# Shaping a minibinder against DNA polymerase III subunit chi

The target is DNA polymerase III subunit chi from Pseudomonadota.

Target sequence: MTEVAFHVNLADKLGYACRLLRKAYAGGAKVLVTGQPDQLHELDRLLWQFSSTDFVPHCAATAASSANPELHAITLAASPIVLAQSTASSQHWQVLVNLGEEIPENFERFERLIELVGQAPPELSAARRRWKHYADRGYPLKKHETSAAGTNA

Starting binder: MSRLRKLLEKYKRQGFTKVLNLEEFKELAEAIIEEIAKEDPELAEIYKNALKKVKTPLSAYFFIEPLVEYVSPDDAEYVEKILFNYIKEVSQ

Here is the predicted structure of the unmutated complex.
């Protein structure tokens, strides 16, 4: 049964996501990251720059039809970390990281779901609705509060 | 002749059959970044700094693949052959 964890009160949600993804990659995990297009674009940009020591391999599932769609499809299938708007194209069912405010489609297929929640009131309200959804369906739930420097990974 | 074109002509003579190691991938990446720098030196600097952090041939693959769109169509075709050869060999 999918294990659900909420990481809440994040002052820098996308920076936190970068550190989480680096740790997951170092541990050999396959990760799908879901979110809004602008969040995924900024996360992609940050992954190139956030670490002074590590480049974190990743692939965005956005269409690359102008370059080489065949190469991009193979690259996407081989990637340890995929950034996508939805789970529809996922070829891995280990870890799902949700940046968005909606319940991820097909989340129950994943071994783990990690919900990342910032500090904005609408974001908090959406997160409480998702928490209730998982709780009402009996999923194992944990909450992590990152109140200090945000270096809990 | 650009550094990139010279390097790709070398691999073309080998039939694009070589599976590049880390150093060879980094040399290819540097040559691509030099082409990017002609049009966008700020972006090239970002990639140049990121390249220092690439530690494996697989991570070099994921570094190079999105950069293909910044080079000429003829050079892009050759880079893609190198990438296809690598990923087919390692993603069984």
């Amino acid at each position: 049964m999918t294990e659900v964890a909420f990481h809440v009160n994040l002052a820098d949600k996308l920076g936190y996501a970068c550190r989480l993804l680096r740790k997951a990659y170092a541990g050999g995990a396959k990760v799908l990251v879901t979110g809004q297009p602008d969040q995924l674009h900024e996360l992609d940009r940050l992954l190139w720059q956030f670490s002074s020591t590590d480049f974190v391999p990743h692939c965005a599932a956005t269409a690359a039809s102008s370059a080489n769609p065949e190469l991009h499809a193979i690259t996407l299938a081989a990637s340890p970390i995929v950034l996508a708007q939805s789970t529809a194209s996922s070829q891995h069912w280990q870890v799902l990281v949700n940046l968005g405010e909606e319940i991820p489609e097909n989340f129950e297929r994943f071994e783990r779901l990690i919900e990342l929640v910032g500090q904005a009131p609408p974001e908090l309200s959406a997160a409480r609705r998702r928490w209730k959804h998982y709780a009402d369906r009996g999923y194992p739930l944990k909450k992590h509060e990152t109140s200090a420097a945000g270096t809990n990974a | 002749m650009s550094r990139l074109r010279k390097l790709l002509e070398k691999y073309k003579r080998q039939g694009f059959t070589k599976v590049l190691n880390l150093e060879e991938f980094k040399e290819l990446a540097e040559a691509i970044i030099e082409e990017i720098a002609k049009e966008d030196p700020e972006l090239a600097e970002i990639y140049k700094n990121a390249l220092k952090k690439v530690k494996t041939p697989l991570s070099a693959y994921f570094f190079i693949e999105p950069l293909v769109e910044y080079v000429s169509p003829d050079d892009a075709e050759y880079v893609e052959k190198i990438l296809f050869n690598y990923i087919k060999e390692v993603s069984q």

All structures here are predicted, and the effects on binding are computed from them rather than measured.

## The surfaces around chi's Trp48 and Leu71

The first candidate carries p.Phe63Glu and p.Glu80Asp. Binder Phe63 lies against chi's Trp48 and Phe55, and Glu80 against chi's Leu71. Predicted affinity is essentially unchanged, so the starting design remains the reference. Glu63 keeps only the tryptophan contact, while Asp80 adds a hydrogen bond to chi's Ser66; loss and gain may cancel.

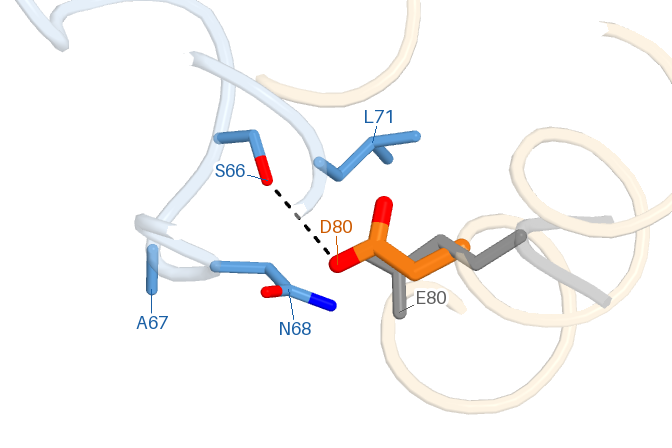
The p.Glu80Asp site, with the old side chain gray, the new one orange, and chi's Ser66, Ala67, Asn68 and Leu71 blue. Each close-up shows one of several predicted models, with close polar atoms joined by dashes; some don't hold up in repeat predictions, and the text doesn't count them.

Next come p.Val54Tyr and p.Phe63Tyr. Both original residues touch chi's Phe55, and Phe63 also meets its Trp48. Again, predicted affinity hardly moves. The tyrosines keep the same partners, suggesting there is room for larger side chains.

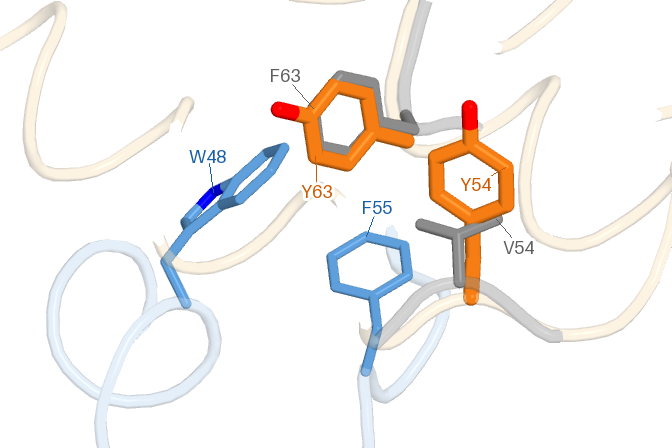
Mutations p.Phe63Tyr and p.Val54Tyr beside chi's Trp48 and Phe55.

Mutation p.Tyr61His replaces a hydrogen-bond partner of chi's Thr75, and p.Leu83Ile a neighbour of its Leu71. The pair is expected to leave affinity about level. Both interactions survive, with histidine apparently standing in for the tyrosine hydroxyl.

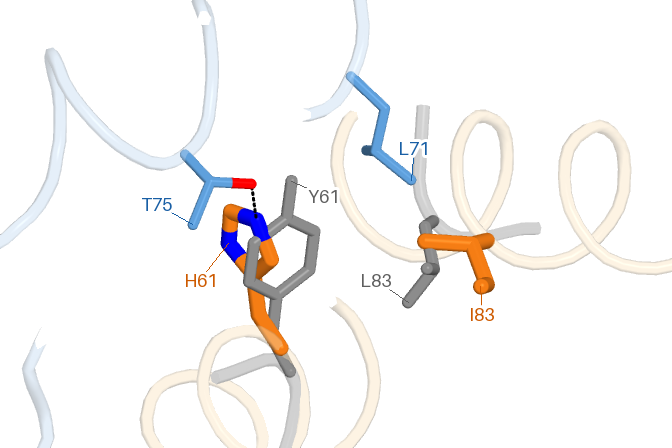
Mutations p.Tyr61His and p.Leu83Ile with chi's Leu71 and Thr75.

The following candidate combines p.Phe25Met, at a position without steady target contact, and p.Glu80Ser, beside chi's Leu71. Predicted affinity is much higher, and this becomes the reference. Ser80 touches chi's Asn68 instead, and binder Glu65 gains a hydrogen bond to chi's His72. That bond also appeared in the previous candidate without benefit, so it is a weak explanation. Removing the charge at 80 or adjusting the binder's own packing may help.

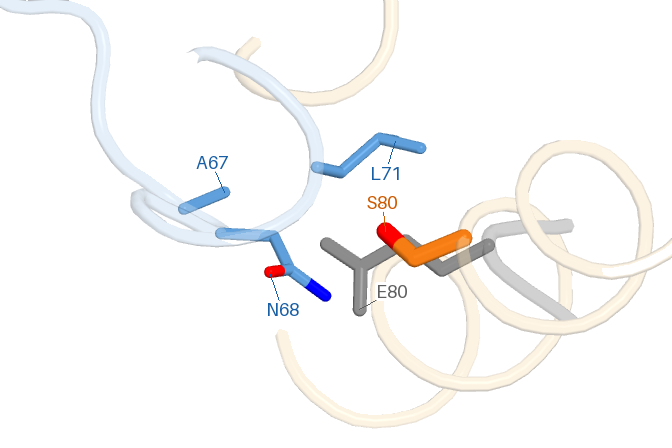
Mutation p.Glu80Ser near chi's Ala67, Asn68 and Leu71.

## Binder helix 3 and chi's Ser51–Phe55 loop

Binder Ala50 grazes chi's Trp48 and Phe55, while Lys53 runs along this loop and hydrogen-bonds to the backbone of its Ser51. Introducing p.Ala50Leu and p.Lys53His is expected to reduce affinity. Leu50 rests on chi's Trp48 and His53 bonds to the backbone of chi's Ser52 and Phe55, but binder Ile46 loses chi's Gln49. The new shapes may seat the helix less well.

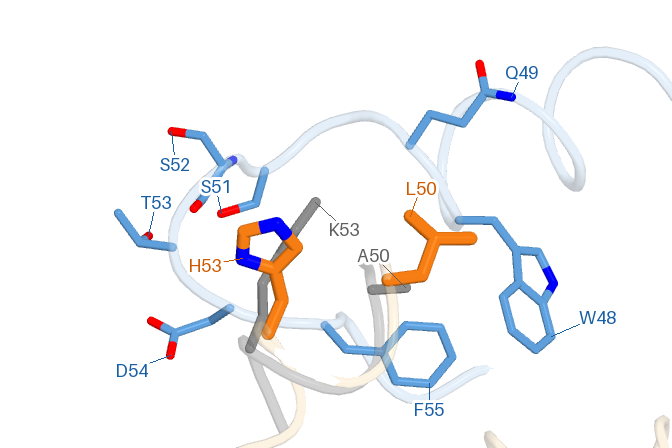
Mutations p.Lys53His and p.Ala50Leu against chi's Trp48, Gln49 and Ser51–Phe55 loop.

The same lightly engaged alanine and loop-binding lysine undergo p.Ala50Gly and p.Lys53Met. Predicted affinity is much lower. Met53 still follows the loop but cannot make the side-chain hydrogen bond to chi's Ser51. Gly50 only brushes chi's Trp48 and may loosen the helix.

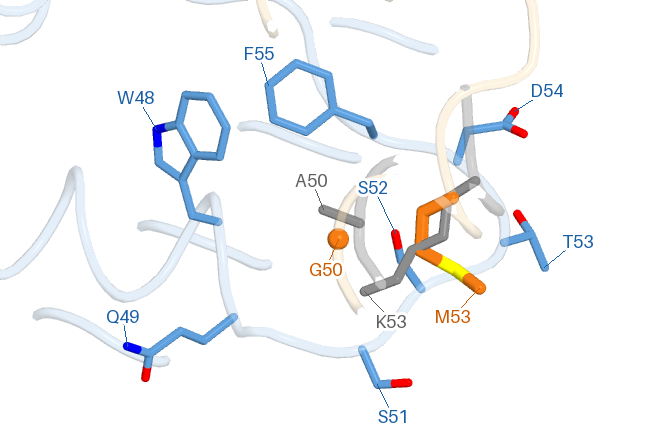
Mutations p.Lys53Met and p.Ala50Gly with chi's Trp48, Gln49 and Ser51–Phe55 loop.

With p.Ala50Ile and p.Tyr61Met, the alanine near chi's Trp48 changes alongside the tyrosine bonded to its Thr75. The result is lower predicted affinity. Ile50 engages chi's Trp48, Gln49 and Phe55, while Met61 touches the threonine without a hydrogen bond. Either the added packing fails to repay that loss, or the bulk is itself unwelcome.

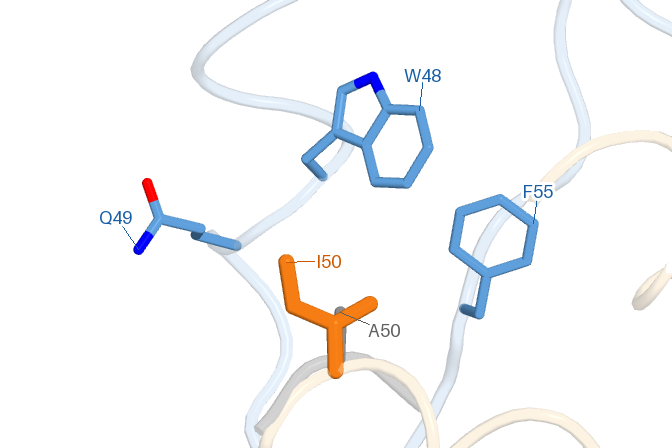
Mutation p.Ala50Ile among chi's Trp48, Gln49 and Phe55.

## Binder helix 4 and the surface around chi's Thr75

Binder Phe62 nestles among chi's Pro57, Thr75, Ala78, Ser79 and Pro80, whereas Leu67 just reaches chi's Trp48. Together, p.Phe62His and p.Leu67Tyr are expected to reduce affinity sharply. Tyr67 meets the tryptophan more fully, but His62 retains only chi's Pro57 and Ser79. A smaller, polar ring probably suits this largely nonpolar patch poorly.

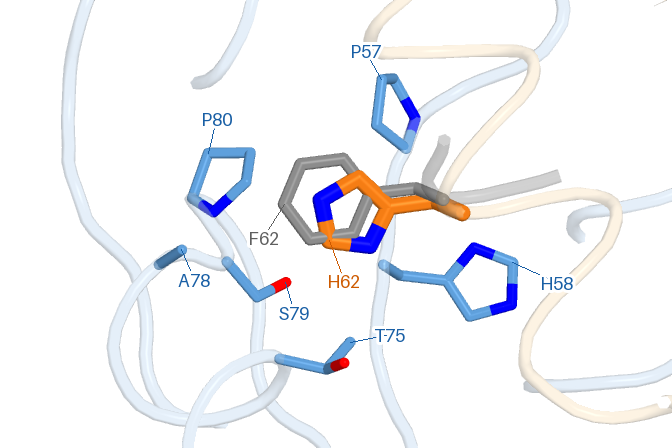
Mutation p.Phe62His amid chi's Pro57, Thr75, Ala78, Ser79 and Pro80.

Another candidate pairs p.Ala50Leu, at the edge of chi's Trp48 and Phe55, with p.Tyr61Glu, at the bond to its Thr75. Predicted affinity falls steeply. Leu50 contacts chi's Trp48 and Gln49, but Glu61 leaves the threonine and merely skims chi's Leu71. Losing both the tyrosine's packing and its bond plausibly contributes.

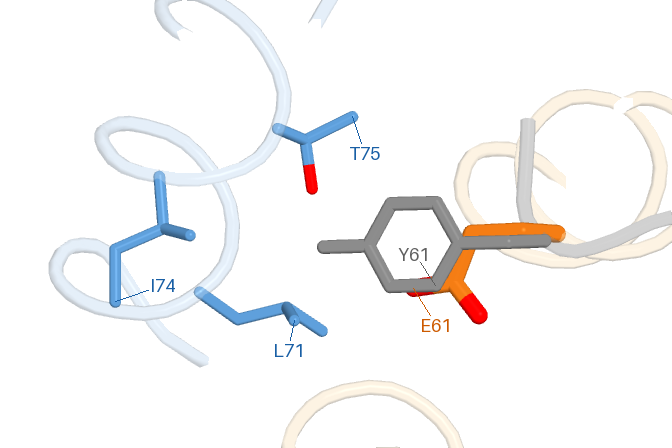
Mutation p.Tyr61Glu near chi's Leu71, Ile74 and Thr75.

Binder Ser59 lightly contacts chi's Tyr25, Phe55 and Pro57; Glu65 lies across chi's Leu71 and Thr75 and bonds to its His72. After p.Ser59Ala and p.Glu65Ala, predicted affinity is lower. Ala59 remains marginal, while Ala65 loses the bond and most of the packing, suggesting that position 65 needs reach.

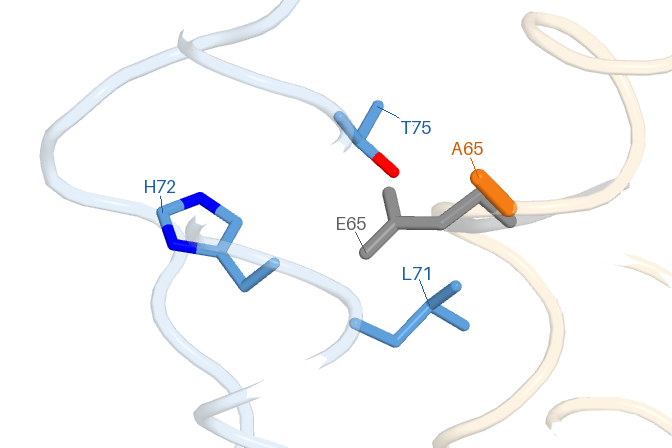
Mutation p.Glu65Ala facing chi's Leu71, His72 and Thr75.

Mutation p.Tyr61Ser shortens the partner of chi's Thr75, and p.Ala76His enlarges a residue with no persistent target contact. This combination is expected to reduce affinity. His76 finds chi's Ala67, but Ser61 makes no steady contact, its hydroxyl presumably falling short.

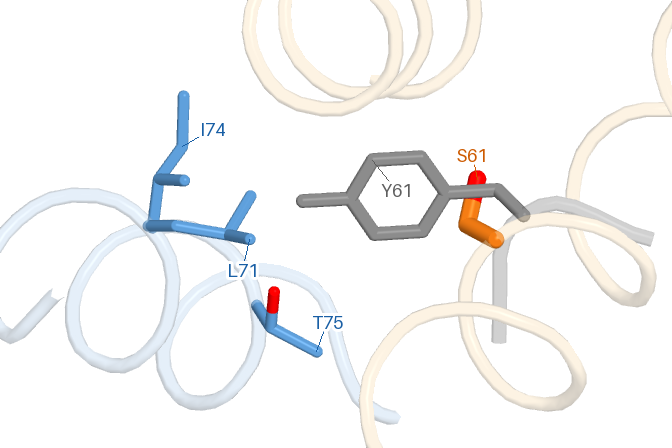
Mutation p.Tyr61Ser opposite chi's Leu71, Ile74 and Thr75.

Next, p.Lys53Ser alters the lysine bonded to chi's Ser51, and p.Phe62Tyr the ring between chi's Pro57 and Pro80. Predicted affinity drops. New hydrogen bonds to chi's backbone do form, from Ser53 to Phe55 and from Tyr62 to Ala78 and Ser79. They may not compensate for the lysine's lost reach or the cost of desolvating a hydroxyl.

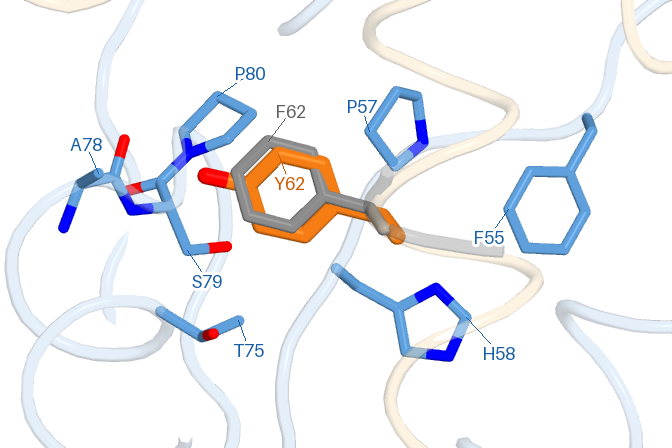
Mutation p.Phe62Tyr with chi's Pro57, Thr75, Ala78, Ser79 and Pro80.

Mutation p.Glu65Tyr replaces the glutamate contacting chi's Leu71, His72 and Thr75, while p.Ser91Leu changes a serine with no steady partner. The pair is expected to enhance affinity and becomes the reference. Tyr65 keeps those contacts, including the histidine hydrogen bond, and adds chi's Cys59; binder Leu58 also meets chi's Tyr25 and Pro57. Leu91 has no steady contact here, so the broad, hydrogen-bonding ring is the likelier cause, although it is not tested alone.

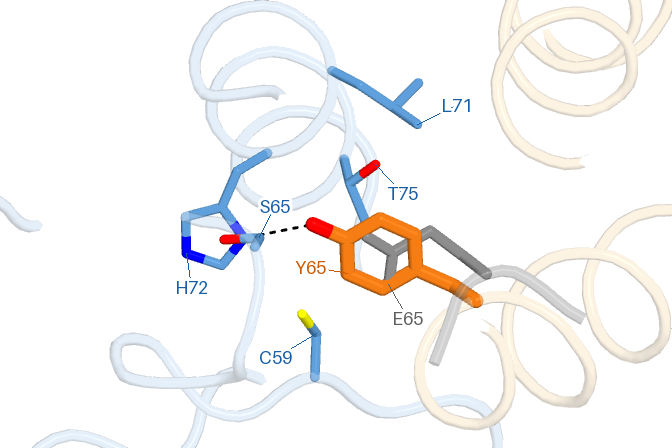
Mutation p.Glu65Tyr among chi's Cys59, Leu71, His72 and Thr75.

Binder Phe62 now touches chi's Cys59 as well as its earlier partners, and Gln92 brushes chi's Ile74. With p.Phe62Gln and p.Gln92Tyr, predicted affinity is lower. Tyr92 settles against the isoleucine, but Gln62 holds only chi's Pro57 and a bond to the backbone of its Ala78. Again, a polar group seems a poor exchange for phenylalanine's packing.

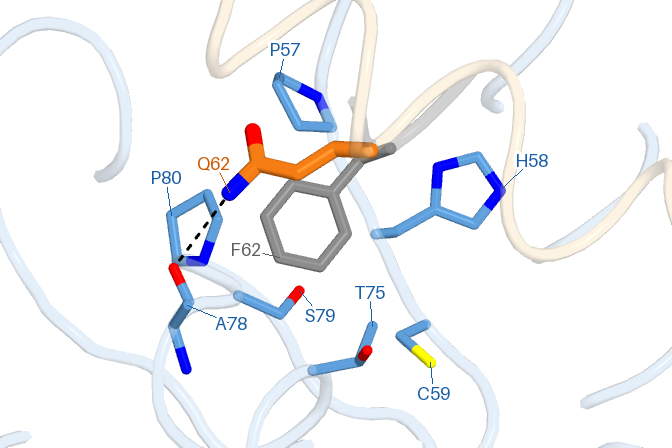
Mutation p.Phe62Gln beside chi's Pro57, Cys59, Thr75, Ala78 and Pro80.

## The aromatic patch at chi's Trp48 and Phe55

Mutation p.Ser59Asp changes a serine skimming chi's Phe55 and Pro57, and p.Phe63Val removes the ring against its Trp48 and Phe55. Predicted affinity is higher, and both mutations enter the reference. Asp59 and Val63 each contact chi's Phe55. Valine gives up chi's Trp48, which gains a contact from binder Ile46 and a hydrogen bond from binder Tyr47, while Tyr65 bonds to the backbone of chi's Ala63. The smaller residue may let the helices resettle, though some contacts with chi's Ser51–Phe55 loop disappear.

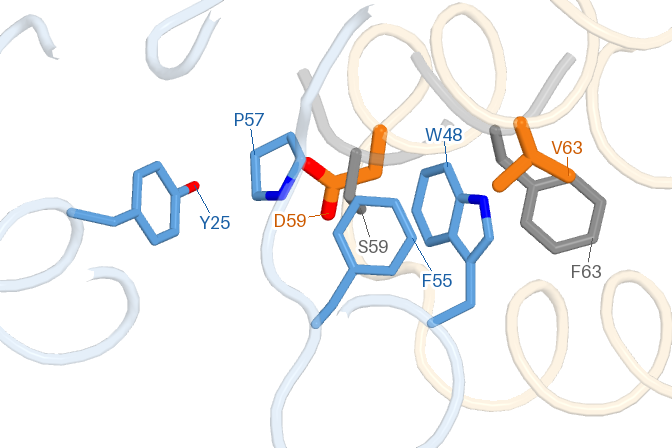
Mutations p.Phe63Val and p.Ser59Asp with chi's Tyr25, Trp48, Phe55 and Pro57.

Binder Ile46 rests against chi's Arg45, Trp48 and Gln49, and Asp59 against its Phe55. Making p.Ile46Leu and p.Asp59His leaves predicted affinity much the same, so the reference stands. Both positions keep their partners, and a new hydrogen bond from His59 to chi's Tyr25 brings no evident net gain.

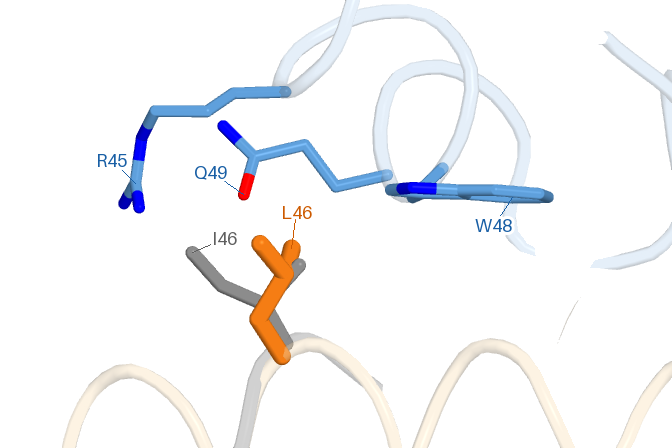
Mutation p.Ile46Leu against chi's Arg45, Trp48 and Gln49.

## The interface as a whole

The best design carries p.Phe25Met, p.Ser59Asp, p.Phe63Val, p.Glu65Tyr, p.Glu80Ser and p.Ser91Leu. Its interface is confidently modelled, and its predicted affinity is much higher than the starting binder's.

Final binder: MSRLRKLLEKYKRQGFTKVLNLEEMKELAEAIIEEIAKEDPELAEIYKNALKKVKTPLDAYFVIYPLVEYVSPDDAEYVSKILFNYIKEVLQ

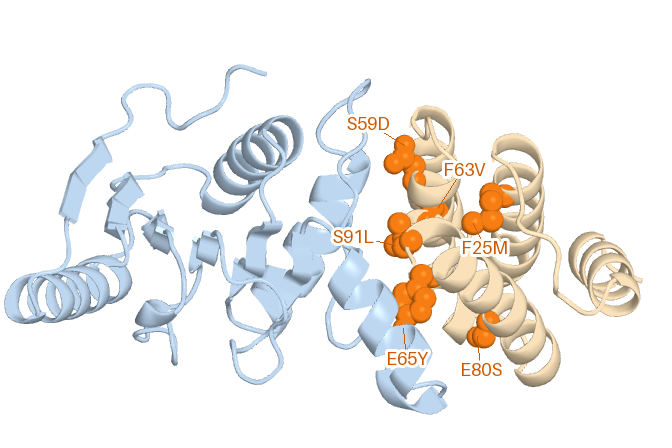
The final complex, with chi pale blue, the binder pale orange and side chains that differ from the start as orange spheres.

Because mutations come in pairs, individual preferences are inferences. The predictions favor an aromatic face on binder helix 4: phenylalanine at 62 between chi's Pro57 and Pro80, a hydrogen-bonding ring (tyrosine or histidine) at 61 for chi's Thr75, and tyrosine at 65 reaching chi's His72 and Ala63. Binder Phe84 and Ile87 extend the nonpolar contact over chi's Ile74.

On helix 3, they favor lysine at 53 to reach chi's backbone, alanine at 50, and isoleucine or leucine at 46, with binder Tyr47 bonding to chi's Trp48. Binder position 63 is tolerant, with valine favored alongside Asp59, and Ser80 is favored alongside Met25.

The predictions argue against polar replacements at binder position 62, losing the hydrogen bond at 61, truncating 65, and replacing Lys53 or Ala50. An added hydrogen bond is no assurance of higher predicted affinity, especially when it costs existing packing.